# A nanobody on the surface of pyridoxamine 5'-phosphate oxidase

The surface covered by this nanobody, on a Streptomyces pyridoxamine 5'-phosphate oxidase, was a hydrophobic patch of β-strands bordered by an arginine and by acidic loop and helix residues. All structures were computed, and every gain or loss of binding was a prediction, not a measurement.

Target sequence: MTRAPARTAQQRKHDTLHRLEHDVDVWVATAAEDGGAPQLAPLSYVWDGAVLLVAAPVTTPTGRALHDTGVARLAVGPADDVVMIEGVAVAVPPADLPEEDAEIFAGKTGFDPRELAAPHLYFLIRPQRIRSWRTREEETGECEVMRDGEWLVAG

Starting nanobody, numbered sequentially along the chain: EVQLVESGGGLVKPGGSLRLSCAASGFTVSSSVMAWFRQAPGKEREFVSAILIAGWTEYADSVKGRFTISRDNAKNSLYLQMNSLRAEDTAVYYCARKKGFLGKLGEEEFYYWGQGTLVTVSS

The two are predicted to dock like this:
Amino acid sequence: MTRAPARTAQQRKHDTLHRLEHDVDVWVATAAEDGGAPQLAPLSYVWDGAVLLVAAPVTTPTGRALHDTGVARLAVGPADDVVMIEGVAVAVPPADLPEEDAEIFAGKTGFDPRELAAPHLYFLIRPQRIRSWRTREEETGECEVMRDGEWLVAG
Amino acid sequence: EVQLVESGGGLVKPGGSLRLSCAASGFTVSSSVMAWFRQAPGKEREFVSAILIAGWTEYADSVKGRFTISRDNAKNSLYLQMNSLRAEDTAVYYCARKKGFLGKLGEEEFYYWGQGTLVTVSS
Repeated sequence: MTRAPARTAQQRKHDTLHRLEHDVDVWVATAAEDGGAPQLAPLSYVWDGAVLLVAAPVTTPTGRALHDTGVARLAVGPADDVVMIEGVAVAVPPADLPEEDAEIFAGKTGFDPRELAAPHLYFLIRPQRIRSWRTREEETGECEVMRDGEWLVAG
Repeated sequence: EVQLVESGGGLVKPGGSLRLSCAASGFTVSSSVMAWFRQAPGKEREFVSAILIAGWTEYADSVKGRFTISRDNAKNSLYLQMNSLRAEDTAVYYCARKKGFLGKLGEEEFYYWGQGTLVTVSS
């Protein structure tokens, strides 16, 4: 008997969720509104099983782009174990984020935007499309694990 | 001071439709995660649907495609449009407000509840 050389769709979903649950940093790519160069910056995050919570100063290119466009591309994990996310973002001022969520963020990430002098916004980012792969076979085959905000496999 | 008042329940035949409303006061519906739960006779209260602050929605598998959650920010109200109703949908429906934005949508995460409105689906 011969095992398949690529992970199953359920296995890729499971590994993707495991990555999101256990990593602490995400690369965030955003487009400039005026057609300039894209921005790419690392942010710390919390994953709750459905959305990511990040924080960024409003004065940085990434913070401005997230606020102004409400969209981002995200990458979690190393380049040879890819998780790529297309997401939509909503800004949440610190005064509007419930205290328990802010404490979860501070505990996981090791910093508390509410205590910083520079004004920050939190961003809730909901994935719309997720592609995950470890091999060329997965990349050219079945790499999509989420489409239109829905996981492609149950469970 | 925070109050949730459900209305719109009633008797309906299988295949019919109802629209539930939840009037909120003491807070802004669009600034909270809001949900509908239901409790059938003799059963535990179960999650039906939620709407998050960004307008993103979640549904229990049993109602997906038949029920639609929405809100009207001008009226500070939450709605549940229920179509293609089945006998299994018979329950008291509750409107609820979640403590935080993150985490599970289990009933233990919700701290304000309405009194409930009865929906009966019978032939």

The binder's CDR2 laid Trp56 across the strands and paired Glu58 with target Arg126, while framework Lys64 formed a salt bridge with target Glu150. In CDR3, the backbone of Phe101, Leu102 and Gly103 hydrogen-bonded to the target's acidic rim at Asp101 and Asp48.

## CDR3 and the acidic rim

The first mutant carried F101Y. Binder Phe101 had rested against target Leu97 and Pro98, with its backbone bonded to target Asp101. The mutation was predicted to be harmless but no improvement, so the starting design remained the current lead. Tyrosine kept these contacts and added a hydrogen bond to the backbone of target Asp96, which perhaps only repaid the cost of taking the hydroxyl out of water.

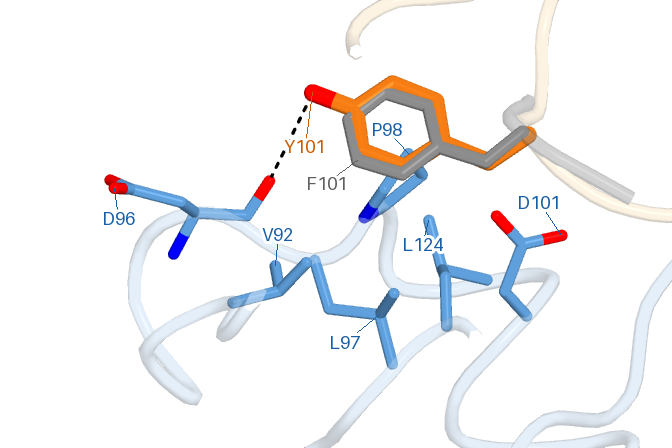
F101Y near target Asp96, Leu97, Pro98 and Asp101, with the old side chain gray, the new one orange and target residues blue. Only one of the repeated predictions is pictured each time, with dashes for its possible hydrogen bonds; only those that persist from model to model count as bonds in the text.

W56V, L102Y and G103R were made together. Binder Trp56 had covered target Val51, Val88, Val90, Leu124, Ile125 and Arg126; Leu102 had lain against target Asp48, Leu53 and Asp101; and Gly103 had bonded to target Asp48. This mutant was expected to be a far weaker binder and was discarded. It could not be placed reliably on the target, so lost hydrophobic cover and crowding at the rim were only possible explanations.

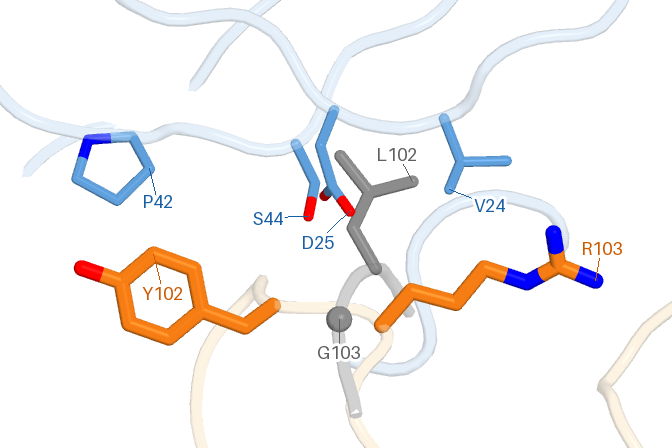
L102Y and G103R, with the old binder laid onto the new pose, near target Val24, Asp25, Pro42 and Ser44.

S32Y in CDR1, with E107D and E109D in CDR3, altered residues that had no persistent contact with the target. The set was predicted to be tolerated, without gain, and was not kept. The replacements also stayed clear of the target, which probably explained the indifference.

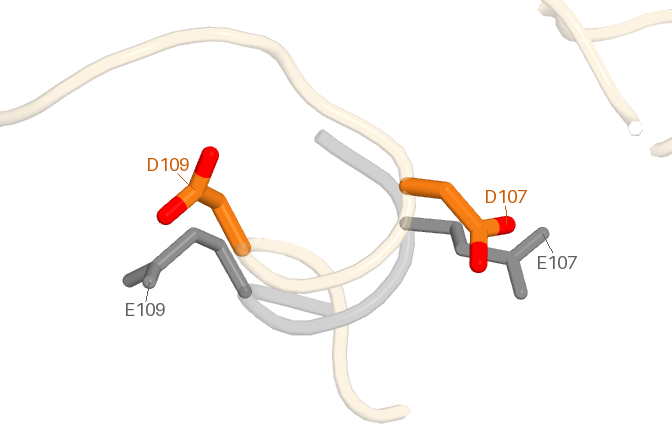
E107D and E109D, with no target residue close enough to be drawn.

G100S gave a side chain to a binder glycine that had only grazed target Pro98, Glu100 and Asp101. It was predicted to be helpful, and the mutant became the current lead. Serine leaned on target Glu100 and hydrogen-bonded to target Asp101, although binder Leu102 lost its backbone bond to that aspartate. A small, neutral hydrogen-bond donor plausibly suited this acidic spot.

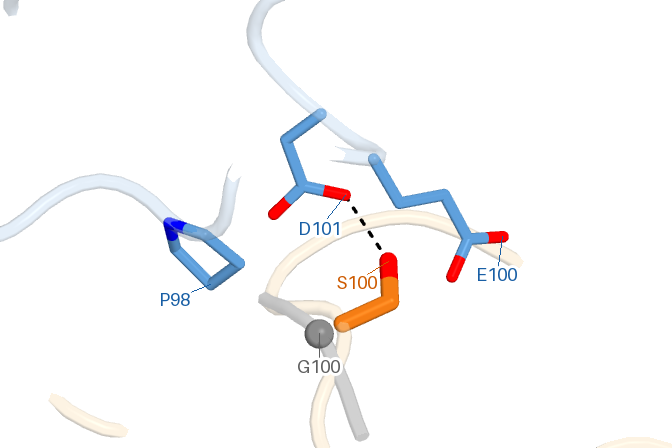
G100S beside target Pro98, Glu100 and Asp101.

## Where CDR2 and CDR3 met the strands

T57A shortened a CDR2 threonine that had brushed target Arg126. Predicted binding was essentially unchanged, and the current lead stood. Alanine made the same glancing contact, suggesting that the threonine side chain contributed little.

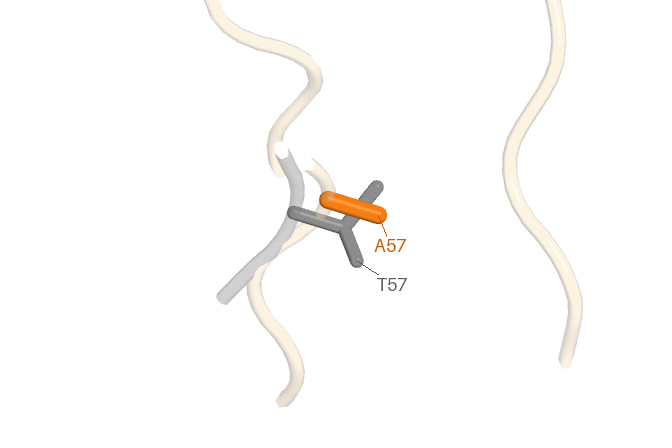
T57A, with no target residue near enough to be shown.

The next mutant combined W56I, S100K and F101V, replacing the tryptophan on the strands, the serine bonded to target Asp101 and the ring on target Leu97 and Pro98. The combination was predicted to be severely damaging and was dropped. No trustworthy pose emerged. Smaller branched residues may have failed to replace the broad aromatic surfaces, but no mutation could be blamed individually.

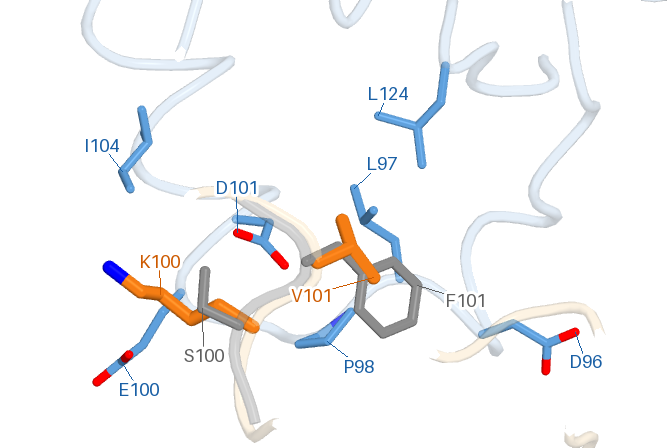
F101V and S100K near target Leu97, Pro98, Glu100 and Asp101.

A54G, F101Y and L105F followed. Binder Ala54 had sat against target Val90 and Phe101 against target Leu97 and Pro98, while Leu105 had no lasting partner. Expected to be a stronger binder, this mutant became the current lead. Gly54 only skimmed target Val90, and Phe105 stayed off the interface. Tyr101 kept the old contacts, bonded to the backbone of target Asp96 and reached target Val92 and Leu124. Since F101Y alone had been neutral earlier, the gain probably involved the other changes; removing the methyl group at position 54 may have let the loops settle differently.

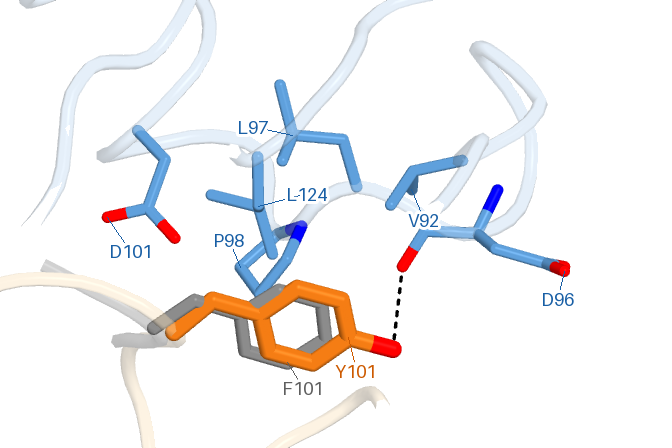
F101Y among target Val92, Asp96, Leu97, Pro98 and Leu124.

I53V, S100G and G106T changed an isoleucine lying on target Leu124, the serine engaging target Glu100 and Asp101, and a glycine with no regular contact. Together they were predicted to be harmless, though no better, and were not adopted. Binder Val53 and Gly100 made only faint contacts, and Thr106 made no steady one. The contacts did not explain why losing serine cost nothing here.

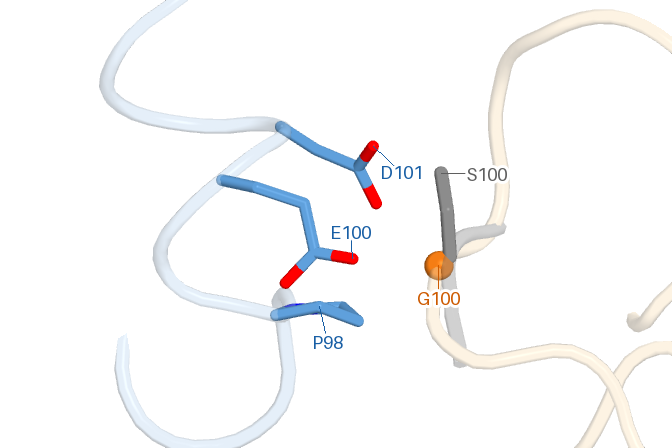
S100G beside target Pro98, Glu100 and Asp101.

W56D, E58A and K99Y replaced the tryptophan over the strands, the glutamate paired with target Arg126 and a lysine that grazed target Pro98 and Glu100. A much weaker binder was expected, and the current lead was retained. The model found no dependable pose. Putting a carboxylate on a hydrophobic patch while removing a salt bridge was a likely cause.

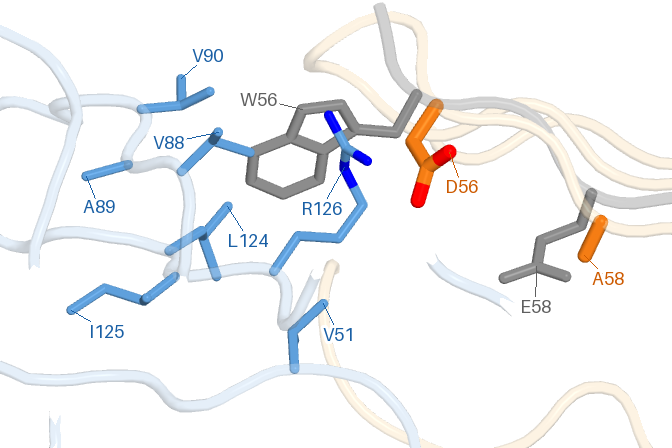
W56D and E58A near target Val51, Val88, Val90, Leu124 and Arg126.

L52I, G54A and S100G came next. Binder Leu52 and Gly54 had lightly touched target Arg126 and Val90, respectively, and Ser100 had bonded to target Asp101. The set was predicted to be harmful and was left behind. Ile52 made no consistent contact, Ala54 pressed on target Val90 again, and Gly100 lacked the hydrogen bond. Either reversion might have accounted for the loss.

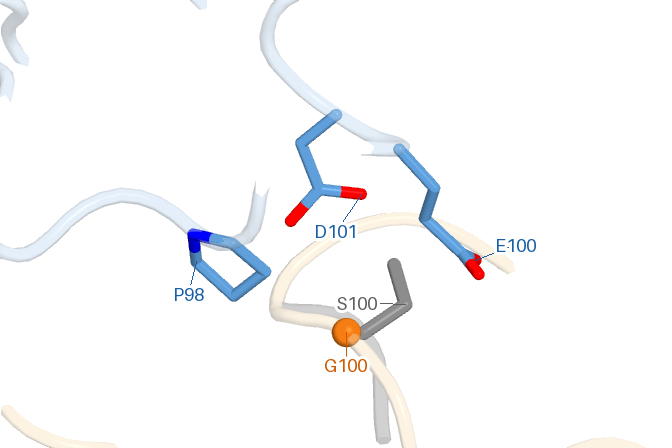
S100G with target Pro98, Glu100 and Asp101.

## The CDR3 turn and its surroundings

I53V, S100N and K104P altered the isoleucine on target Leu124, the serine at target Glu100 and Asp101, and a lysine without a steady partner. This combination was predicted to be advantageous and became the current lead. Binder Asn100 nestled against target Pro98 and Asp101 and hydrogen-bonded to the latter, while Val53 scarcely reached target Leu124 and Pro104 stayed out of contact. Backbone hydrogen bonds appeared from binder Thr57 to target Arg126 and from binder Leu102 to target Asp101. However, Tyr101 left target Leu124, and binder Glu109 approached the like charge of target Glu100. Asparagine may have fitted the rim better, or proline may have stiffened the loop; their effects were not separated.

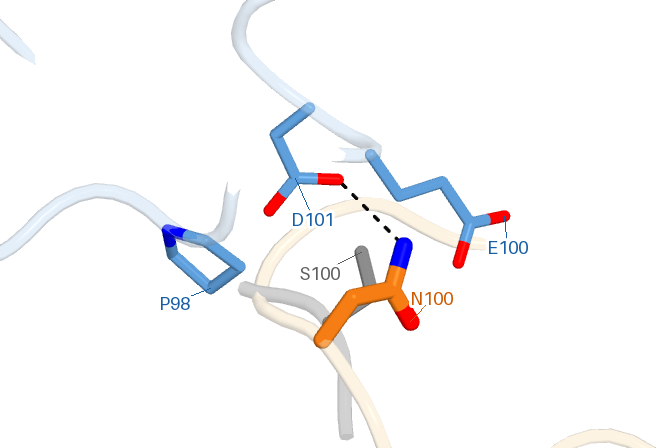
S100N beside target Pro98, Glu100 and Asp101.

L102G removed the binder side chain lodged among target Asp48, Leu53 and Asp101. On its own, it was predicted to be highly damaging, and leucine was kept. No reliable pose remained. The leucine probably supplied hydrophobic bulk and helped hold the backbone in place for hydrogen bonding, which a flexible glycine would do poorly.

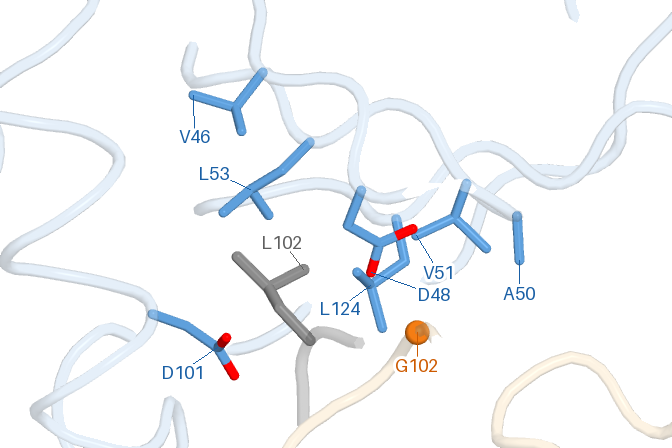
L102G near target Val46, Asp48, Val51, Leu53 and Asp101.

N100G, P104K and Y111E replaced the asparagine on target Pro98 and Asp101, along with a proline and a tyrosine that had no stable contacts. The mutant was expected to be a weaker binder and was set aside. Gly100 merely brushed the rim, and the other new residues stayed off it. Binder Thr57 lost its bond to target Arg126, and a salt bridge from binder Lys99 to target Glu100 disappeared, suggesting a loosening beyond the mutated sites.

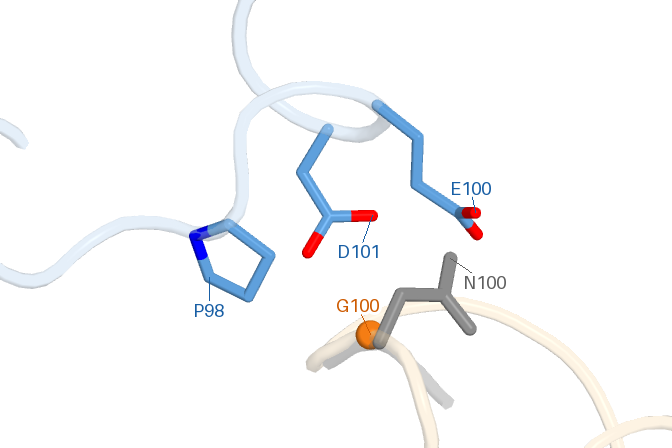
N100G beside target Pro98, Glu100 and Asp101.

## The hydrophobic patch and its borders

G54F put an aromatic ring where the binder's glycine had hardly touched target Val90. It was predicted to be very harmful, so glycine stayed. The ring lay against target Val90, Val92 and Leu124, but binder Tyr101 lost its bond to target Asp96. Although hydrophobic like the patch, phenylalanine probably crowded the space that CDR3 needed.

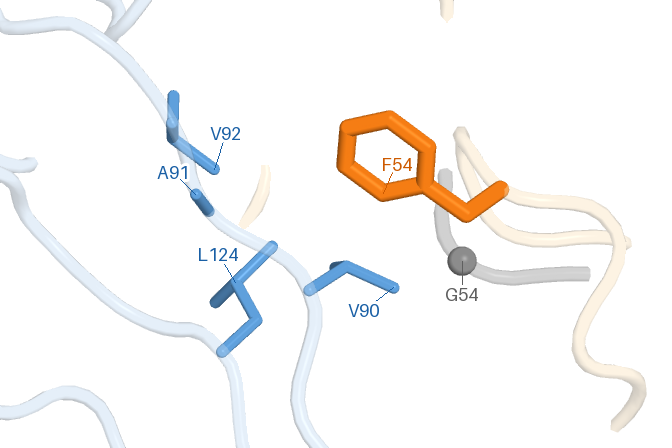
G54F against target Val90, Ala91, Val92 and Leu124.

N100G, Y101F and E107N changed the asparagine bonded to target Asp101, the tyrosine bonded to target Asp96 and a glutamate outside the interface. The prediction was for a weaker binder, and the current lead held. Both side-chain hydrogen bonds vanished, though Phe101 lay on target Val92, Leu97 and Pro98; Asn107 found no partner. The links from binder Thr57 and Lys99 were again lost. Ring packing apparently did not make up for the missing polar contacts.

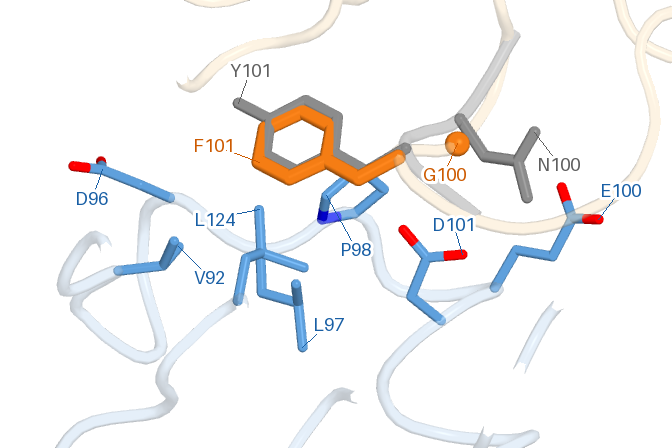
Y101F and N100G among target Val92, Asp96, Pro98, Glu100 and Asp101.

W56Y, L102Y and G103Y placed tyrosines where the binder had covered the strands, contacted target Leu53 and bonded to target Asp48, respectively. They were predicted to be severely damaging and were rejected. The resulting pose was too uncertain to interpret. Bulky rings may not have fitted the CDR3 turn, and the effect of Tyr56 alone remained unknown.

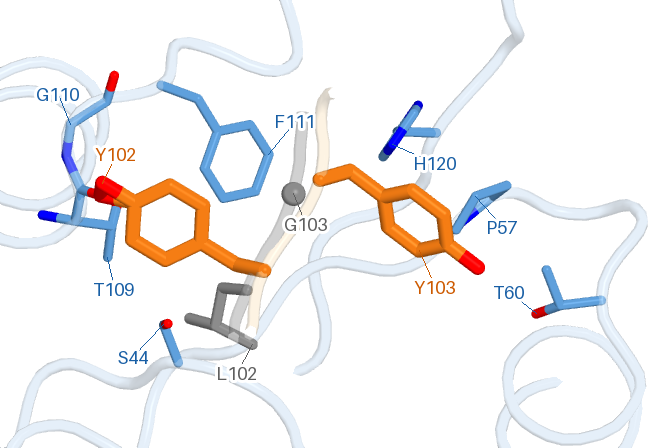
L102Y and G103Y, with the old binder laid onto the new pose, near target Ser44, Pro57, Phe111 and His120.

L52K introduced a charge where the binder's leucine had skimmed target Ala50, Val51 and Arg126. It was predicted to be tolerated, with no advantage, and was not carried forward. Lysine still grazed target Ala50 and Val51, while binder Thr57 lost its backbone bond to target Arg126. That bond therefore seemed dispensable.

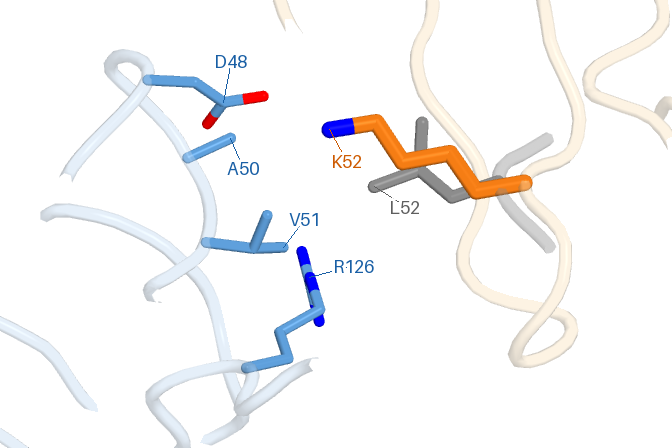
L52K near target Asp48, Ala50, Val51 and Arg126.

Y101K replaced the binder tyrosine that rested on target Pro98 and bonded to target Asp96 and Asp101. The mutant was expected to be a far weaker binder and was not kept. It had no well-defined pose. Despite the nearby acids, a flexible positive side chain apparently could not stand in for the ring shared by phenylalanine and tyrosine.

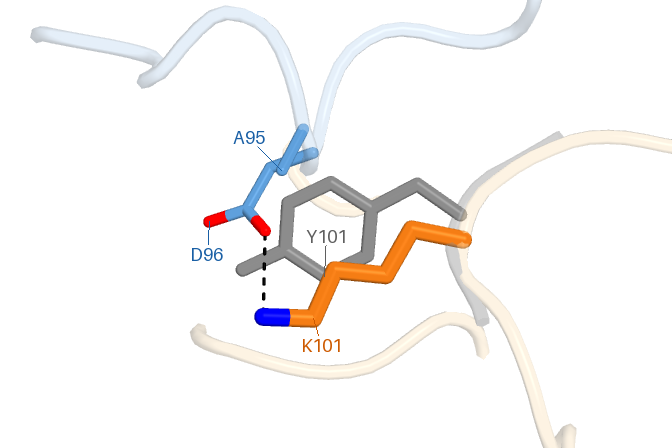
Y101K, with the old binder laid onto the new pose, near target Ala95 and Asp96.

## The whole interface

The best design overall was the mutant that introduced I53V, S100N and K104P. It differed from the start by I53V, A54G, G100N, F101Y, K104P and L105F, and was expected to be a far stronger binder, with a confidently modelled interface.

Final sequence: EVQLVESGGGLVKPGGSLRLSCAASGFTVSSSVMAWFRQAPGKEREFVSAILVGGWTEYADSVKGRFTISRDNAKNSLYLQMNSLRAEDTAVYYCARKKNYLGPFGEEEFYYWGQGTLVTVSS

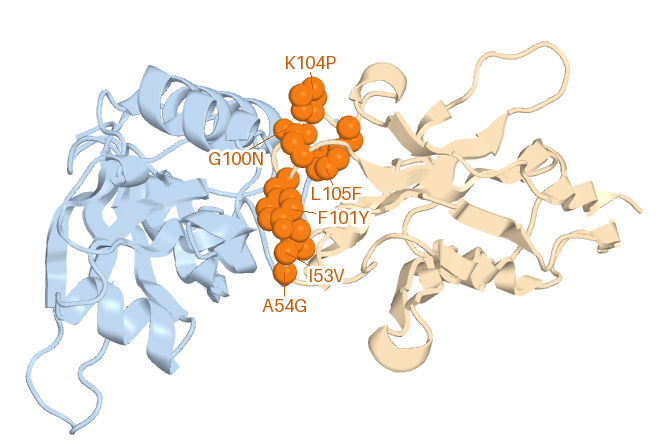
The final complex, with the target pale blue, the binder pale orange and side chains that differ from the start as orange spheres.

On the target's strands, the predictions favored a broad hydrophobic side chain at binder position 56, with Glu58 paired to target Arg126 and Lys64 to target Glu150. Every mutant lacking Trp56 fared much worse, although neither it nor these salt bridges was tested alone. Binder position 54 was best kept small.

At the acidic rim, they favored a compact, neutral hydrogen-bond donor such as serine or asparagine at binder position 100, an aromatic ring at 101 and leucine at 102. Gly103, whose backbone bonded to target Asp48, was replaced only alongside other interface residues, always with a large predicted loss. Binder positions 32, 52, 57, 107 and 109 appeared more permissive. The clearest things to avoid, by prediction, were bulk at 54, lysine in place of the ring at 101 and loss of the side chain at 102.